# Shaping a nanobody against a tetratricopeptide repeat protein

The target is a tetratricopeptide repeat protein from Planctomycetaceae, possibly a single domain of it: MAAEDQIYDEALKLKEAGDIEAAVAKWFEGIELNPNHAITHSALAVHLHRLGRKEEAVKHAKRVTEIEPNDAFSFTQLSVICQRCGLIPEAEEAMARAHMISGHRH

The starting nanobody, numbered sequentially along its chain, is: QVQLVESGGGLVQAGGSLRLSCVVSGSISSNVNFGWYRQAPGKQRELVAAILASGFLYYVDSVKGRFTISKDNAKKTVYLQMNSLKPEDTADYFCNLYLSGPRYLDVWGQGTQVTVSS

Folding the sequences together gives this model.
């Protein structure tokens, strides 16, 4: 099991115990180890937004789409995070991208 | 080797409820994303709800507050609880499992029909 996957699981346990700040800190350790660990960026996007750190949340959601450009779910997540942060044109662009990708996945 | 089997569709009166199930057979990692899509006659398939590996949840606006996606890892099952059903919810509903990277998966079920009568 890769070290960044173990760090991800440790952070998930902290989040499940209710310590979101500690979970985020642990996920940042995972990004230092592997800057391209997509699931960690995805988790950071969700939980940084929960903590009110909106600009960081958007940056991590964007990073997921860069790592996984053919994953319609990564663009769906980006769209929602942008919308919750009041970035409406960006949210619309991301959702259109998600629809384009999913429309070709038959 | 990985397969998805949907169940729980049927005919229901407007205002009623249904619970769709999507059972995963085969071995999968915990890093998978799940989505429920629907396709009505003459329309493009649309994402209705998603639950990502990170725990992120998505719902299309037309179902917010009425539909709930959830999963049970022990049973390897993803659910779509559909409440307050409307005739416009009539469609074929499909479960999708997606995993990017070296163990790429993009698996679809056969679908389950939901028909909501007025």
């Amino acid at each position: 099991m890769a070290a960044e996957d173990q760090i991800y699981d440790e952070a998930l346990k902290l989040k499940e115990a209710g310590d979101i700040e500690a979970a985020v800190a642990k996920w940042f350790e995972g990004i230092e180890l592997n800057p391209n660990h997509a699931i960690t960026h995805s988790a950071l996007a969700v939980h940084l937004h929960r903590l009110g750190r909106k600009e960081e949340a958007v940056k991590h959601a964007k990073r997921v789409t860069e790592i996984e450009p053919n994953d319609a779910f990564s663009f769906t997540q980006l769209s929602v995070i942008c919308q919750r942060c009041g970035l409406i044109p960006e949210a619309e662009e991301a959702m259109a991208r998600a629809h384009m990708i999913s429309g070709h996945r038959h | 080797q990985v397969q998805l089997v949907e169940s729980g569709g049927g005919l229901v009166q407007a205002g009623g409820s249904l619970r769709l199930s999507c059972v995963v057979s085969g071995s999968i990692s915990s890093n998978v994303n799940f989505g429920w899509y629907r396709q009505a006659p003459g329309k493009q398939r649309e994402l209705v709800a998603a639950i990502l590996a990170s725990g992120f949840l998505y719902y299309v606006d037309s179902v917010k507050g009425r539909f709930t996606i959830s999963k049970d890892n022990a049973k390897k099952t993803v659910y779509l609880q559909m409440n307050s059903l409307k005739p416009e919810d009539t469609a074929d509903y499909f479960c999708n499992l997606y995993l990017s990277g070296p163990r790429y998966l993009d698996v679809w079920g056969q679908g389950t029909q939901v028909t909501v009568s007025s």

All structures and binding effects described here are computed predictions, and none has been measured in a laboratory.

## CDR3 and the target's acidic loop

Predicted affinity after Y98H, in CDR3, stands below that of the starting nanobody, which remains the current lead. Y98 rests against target D71 and F73 and hydrogen-bonds to the backbone of target N70. Histidine keeps the packing but loses that bond, probably because it is shorter, and the bond from binder N33 to target D71 also disappears.

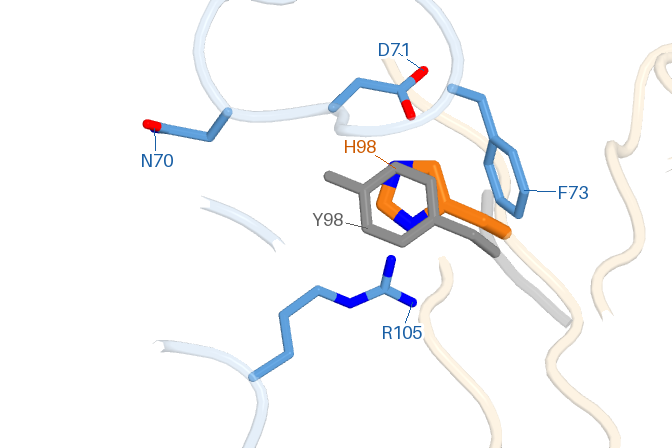
Y98H beside target N70, D71, F73 and R105, with the old side chain in gray, the new one in orange and the target's residues in blue. Here and below, any dashes link polar atoms that lie close in one sampled model; the discussion ignores those that don't recur across predictions.

S100K yields a binder that is predicted to grip the target more firmly than the current lead, and it takes over that role. Serine in this CDR3 position hydrogen-bonds to target E68. Lysine gives up that bond, but lies along target I39 and E68 and forms a salt bridge with D71, while binder Y37 gains contact with target F73. Lysine seems suited to this spot because its long carbon chain can cover hydrophobic surface while its positive tip reaches an acid.

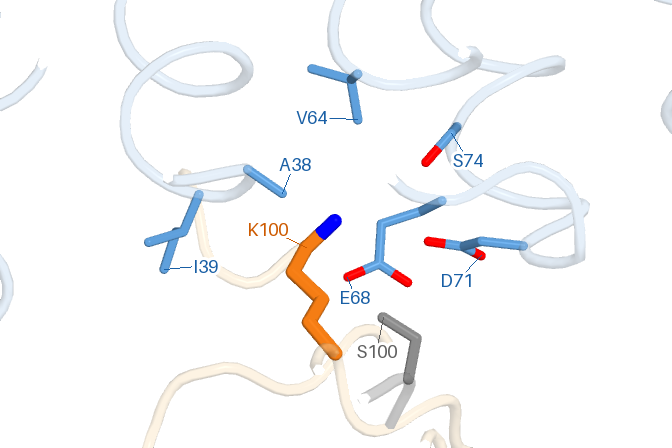
S100K among target A38, I39, V64, E68, D71 and S74.

## CDR1 and position 99 of CDR3

Introduced into the current lead, S30N/L99R is a large setback for predicted binding. Neither S30 in CDR1 nor L99 in CDR3 has a lasting contact with the target, and the altered nanobody cannot be placed on it with confidence. The contacts offer no explanation.

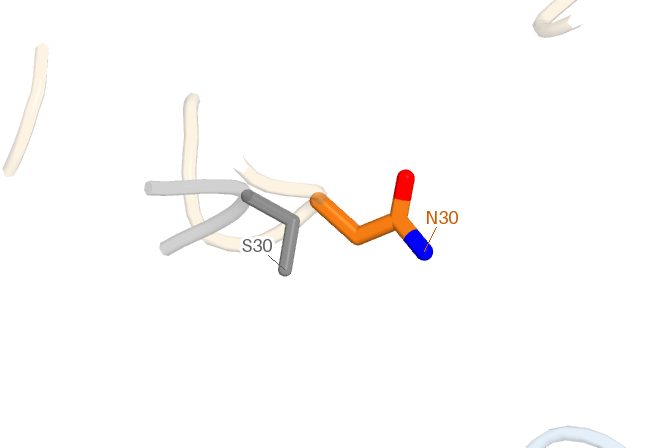
S30N, with no target residue near enough to be drawn.

Engineered into the current lead on its own, L99R greatly loosens predicted binding, again leaving the placement uncertain. The arginine is therefore enough to cause a large loss in this background. Leucine may help shape CDR3, or the new charge may lack a partner, but both ideas are conjecture.

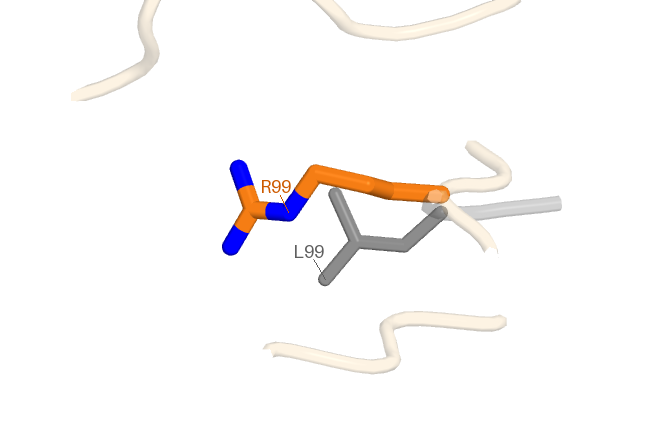
L99R, with no target residue within drawing distance.

Computed affinity after N31L/N33D stands above that of the current lead, so both CDR1 replacements are carried forward alongside K100. N31 lay against target I39, whereas leucine settles on target D5 and Y8, where the aromatic ring offers a natural partner for a hydrophobic side chain. D33 still touches target F73, but trades a hydrogen bond to D71 for a potentially repulsive pairing of negative charges.

The surrounding interface shifts too. Binder S30 now hydrogen-bonds to target D9, Q44 meets target G103, and S54 exchanges its bond to target S42 for a backbone bond to H47. Binder Y37 and L52 lose touch with target F73 and Q77, respectively. Leucine looks the likelier source of the gain, but neither replacement is tested alone.

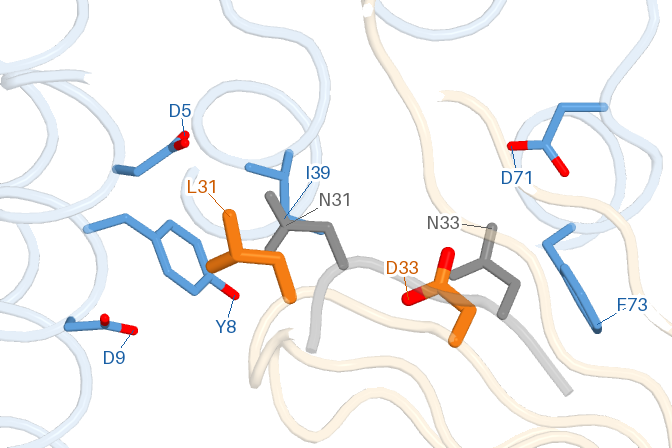
N31L/N33D with target D5, Y8, D9, I39, D71 and F73.

## Positions 98 and 100 and the neighboring loops

Y98N/K100T yields a binder expected to grip far less firmly than the current lead, with no reliable binding arrangement. In the lead, Y98 hydrogen-bonds to target E68 and rests on D71 and F73. K100 stretches across target A38, I39, V64 and E68 and pairs with D71. Both new side chains are shorter, and threonine is uncharged, so lost reach and charge are plausible causes, though their shares cannot be separated.

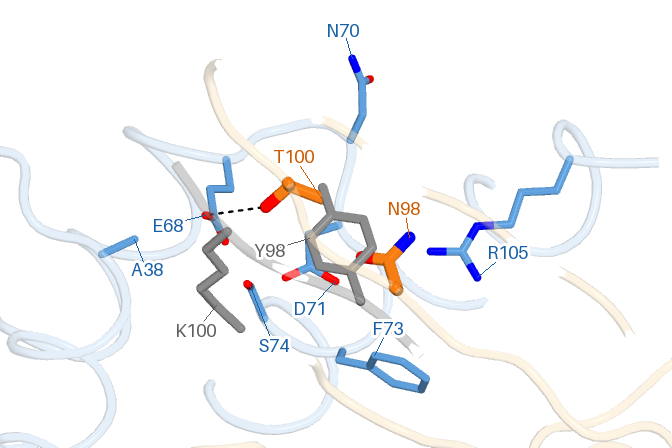
Y98N/K100T near target A38, E68, N70, D71, F73, S74 and R105.

In the current lead, L31S/K100G is a severe setback for modelled binding, and the complex is left uncertain. Serine offers little of the surface that L31 lays against target D5 and Y8. Glycine removes the side chain that covers target I39 and V64 and bridges to D71, and it may also make CDR3 more flexible. Either replacement could account for the loss.

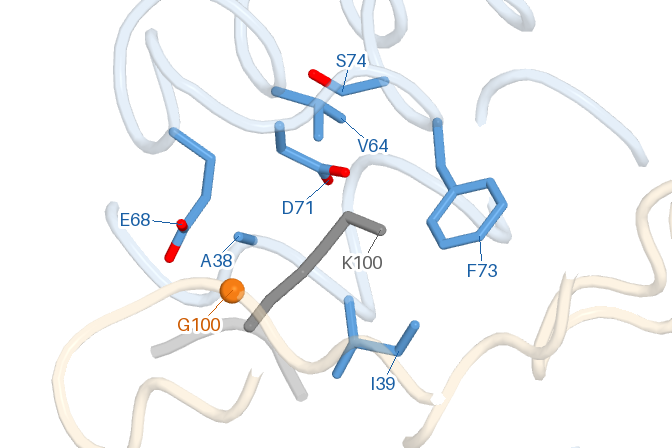
K100G, with the variant laid onto the earlier design's pose, near target A38, I39, V64, E68, D71 and F73.

Built into the current lead, G35N/A53L sharply loosens predicted binding, and no dependable model of the complex emerges. G35, at the end of CDR1, only grazes target F73, while A53 in CDR2 sits against target I39. Both replacements add bulk, which may crowd the interface or the nanobody's own fold.

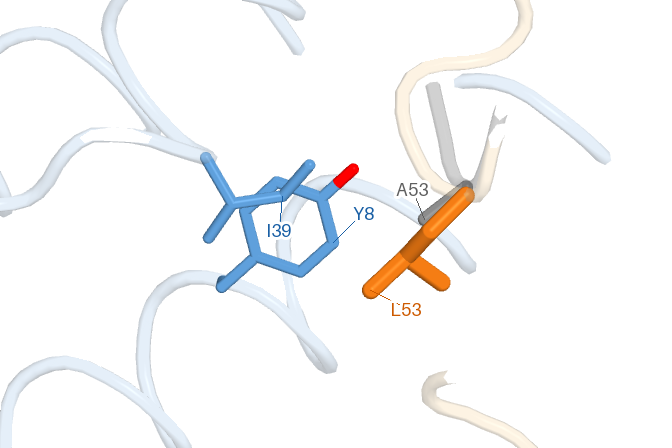
A53L beside target Y8 and I39.

Predicted affinity after Y98L/G101P stands far below that of the current lead. Leucine still touches target D71 and F73 but cannot make tyrosine's hydrogen bond to E68. G101 bonds to target E68 through its backbone, whereas proline, which has no backbone NH and restricts the loop's shape, merely rests against it. Binder K100 also comes away from target E68, and Q44 from G103, although Y37 regains target F73. The weakened hold around E68 may contribute to the loss.

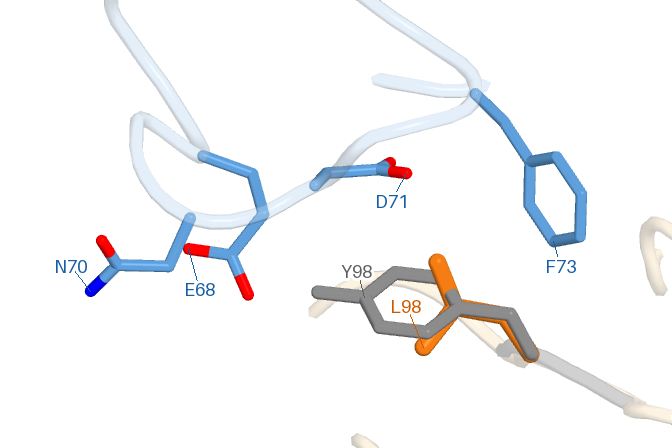
Y98L with target E68, N70, D71 and F73.

Y98L alone yields a binder predicted to hold the target much less firmly than the current lead, this time without a trustworthy placement. A large loss thus needs no proline at position 101. Hydrophobicity appears insufficient at position 98, where tyrosine offers a flat ring to target F73 and a hydroxyl to the polar loop beside it.

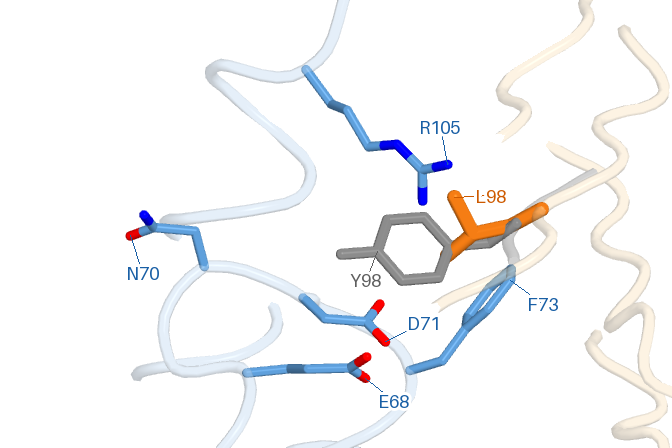
Y98L near target E68, N70, D71, F73 and R105.

Introduced into the current lead, F34V/K100M is a major setback for computed binding and leaves the nanobody's position in doubt. F34 in CDR1 has only marginal contact with target F73, so shrinking it may matter more to the nanobody's core. Methionine approaches lysine in length but cannot form the salt bridge to target D71. The result is consistent with a need for charge at position 100, but the accompanying valine prevents a firm conclusion.

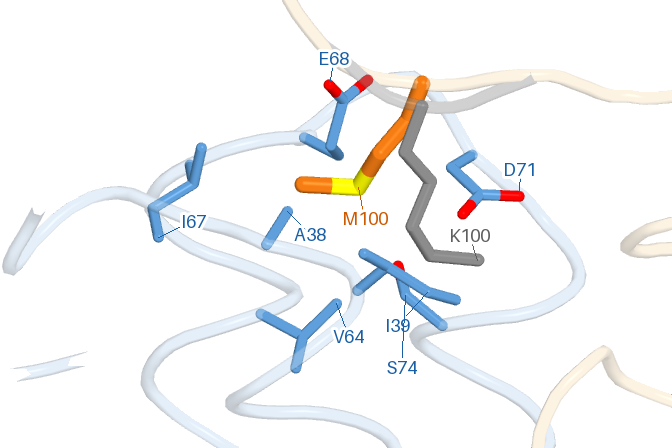
K100M, with the variant placed on the earlier design's pose, among target A38, I39, V64, I67, E68 and D71.

Engineered into the current lead, S30G/S54L greatly loosens predicted binding, with no convincing fit to the target. Glycine lacks the hydroxyl that S30 can offer target D9. S54 in CDR2 sits against target A43, and its backbone hydrogen-bonds to Y8 and H47. Leucine could make the same backbone bonds in principle, but its bulk may push the loop too far away.

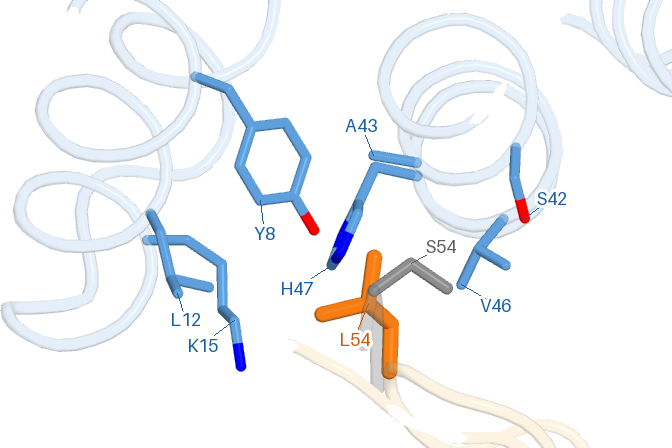
S54L among target Y8, L12, K15, S42, A43, V46 and H47.

Modelled affinity after Y98S stands below that of the current lead. Serine keeps contact with target F73 but loses the packing on D71 and the hydrogen bond to E68. Elsewhere, binder Y104 gains a bond to target R105, and Q44 leaves target G103. The loss is milder than with leucine, so size alone does not explain this position. A polar group may be easier to accommodate beside the acidic loop.

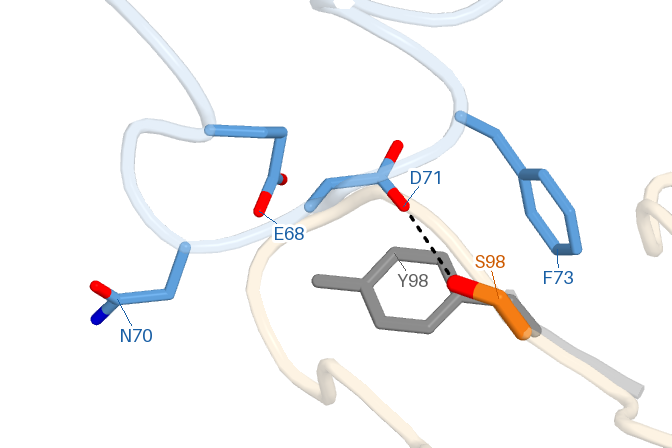
Y98S beside target E68, N70, D71 and F73.

Y98L/K100G yields a binder with a far weaker expected grip than the current lead, and its placement is unresolved. It removes both the ring on target F73 and the charge paired with target D71. Because Y98L already causes a large loss alone, this design says little about glycine's own effect.

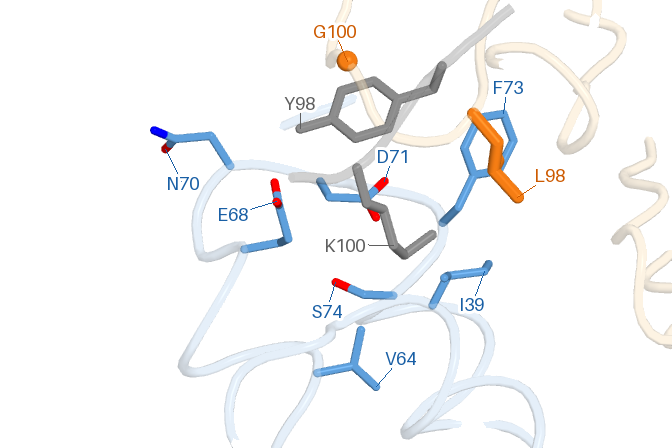
Y98L/K100G, with the variant overlaid on the earlier design's pose, near target I39, V64, E68, N70, D71 and F73.

## The target's first helix

Introduced into the current lead, which now carries L31 and D33, S30N/L99R is an improvement for predicted binding, and this design becomes the lead. L99 had no lasting contact, but arginine forms a salt bridge with target D5. N30 gives up serine's hydrogen bond to target D9 and only brushes D9 and L12. Binder A53 gains contact with target Y8, L52 regains target Q77, and Y104 takes over from Y98 in hydrogen-bonding to target E68.

The same pair caused a large predicted loss before N31L/N33D was present. Those CDR1 replacements may seat the nanobody so that arginine can reach target D5. The salt bridge is a plausible source of the gain, although R99 is not tested alone in this background. A replacement's value can depend on the sequence around it.

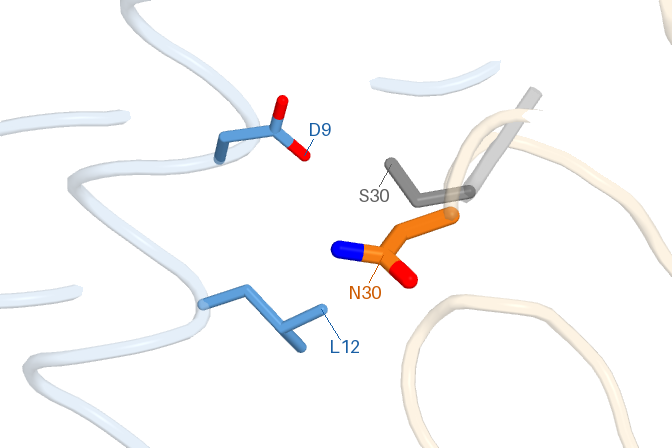
S30N beside target D9 and L12.

## CDR2 and the central helices

Engineered into the current lead, L52P/S54N strongly loosens predicted binding and is not kept. L52 lies against target F73 and Q77, while proline keeps no stable contact. N54 hydrogen-bonds to the side chain and backbone of target S42 and touches A43 and V46, but serine's backbone bonds to target Y8 and H47 are gone.

Binder A53 also loses target Y8, F56 loses target Q77 while gaining R84, and Y98 recovers its bond to target E68. Proline may reshape CDR2, and the new contacts apparently fail to make up for the lost ones, though neither replacement is isolated.

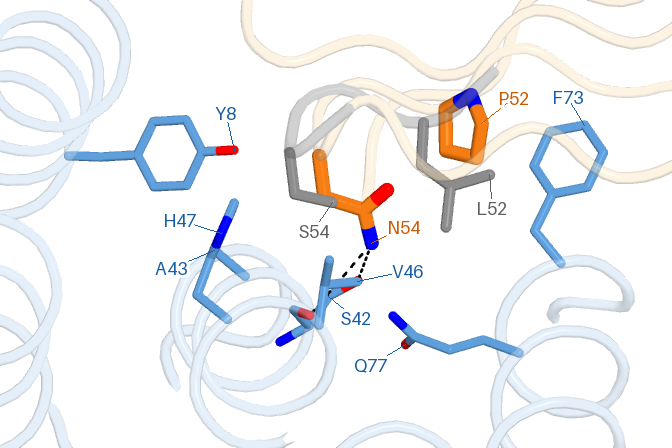
L52P/S54N with target Y8, S42, A43, V46, H47, F73 and Q77.

## The complex as a whole

The best design carries S30N/N31L/N33D/L99R/S100K. It is predicted to bind far better than the starting nanobody, and its interface is modelled with confidence.

Its sequence is: QVQLVESGGGLVQAGGSLRLSCVVSGSISNLVDFGWYRQAPGKQRELVAAILASGFLYYVDSVKGRFTISKDNAKKTVYLQMNSLKPEDTADYFCNLYRKGPRYLDVWGQGTQVTVSS

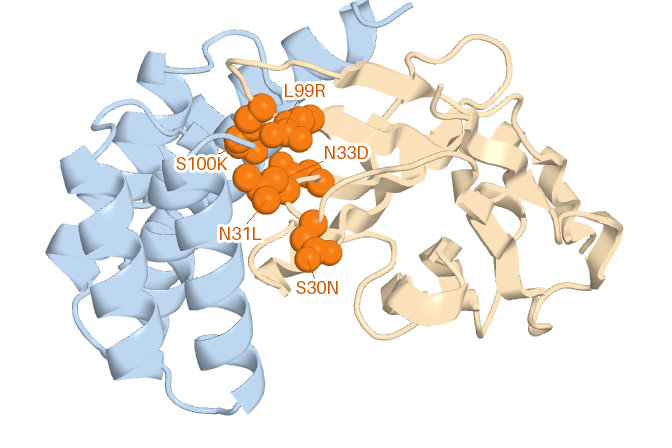
The whole final complex, with the target in pale blue, the binder in pale orange and the side chains that differ from the start as orange spheres.

## What this target wants from a binder

The predictions favor hydrophobic and aromatic cover over the target's helices. Binder L47, A50, L52 and Y98 surround target F73, while F56 and Y58 extend across target V46, T76, Q77, V80 and M95. L31 and A53 cover target Y8 and I39. Of these positions, 98 has the most direct evidence, with tyrosine outperforming histidine, leucine and serine.

They also favor long, positive side chains that can reach the target's acids: K100 for D71 and, with L31 and D33 in place, R99 for D5. Binder G101 and Y104 supply hydrogen bonds to target E68, while Y37, N96 and D106 engage target R105, although most of these residues are never varied. D33 is tolerated near target D71, but is not shown to help by itself.

The predictions argue against replacing Y98, and against R99 with the original CDR1. Less certainly, because the evidence comes from paired replacements, they favor keeping L31, F34 and K100, keeping positions 35, 53 and 54 small, and avoiding proline at 52 and 101.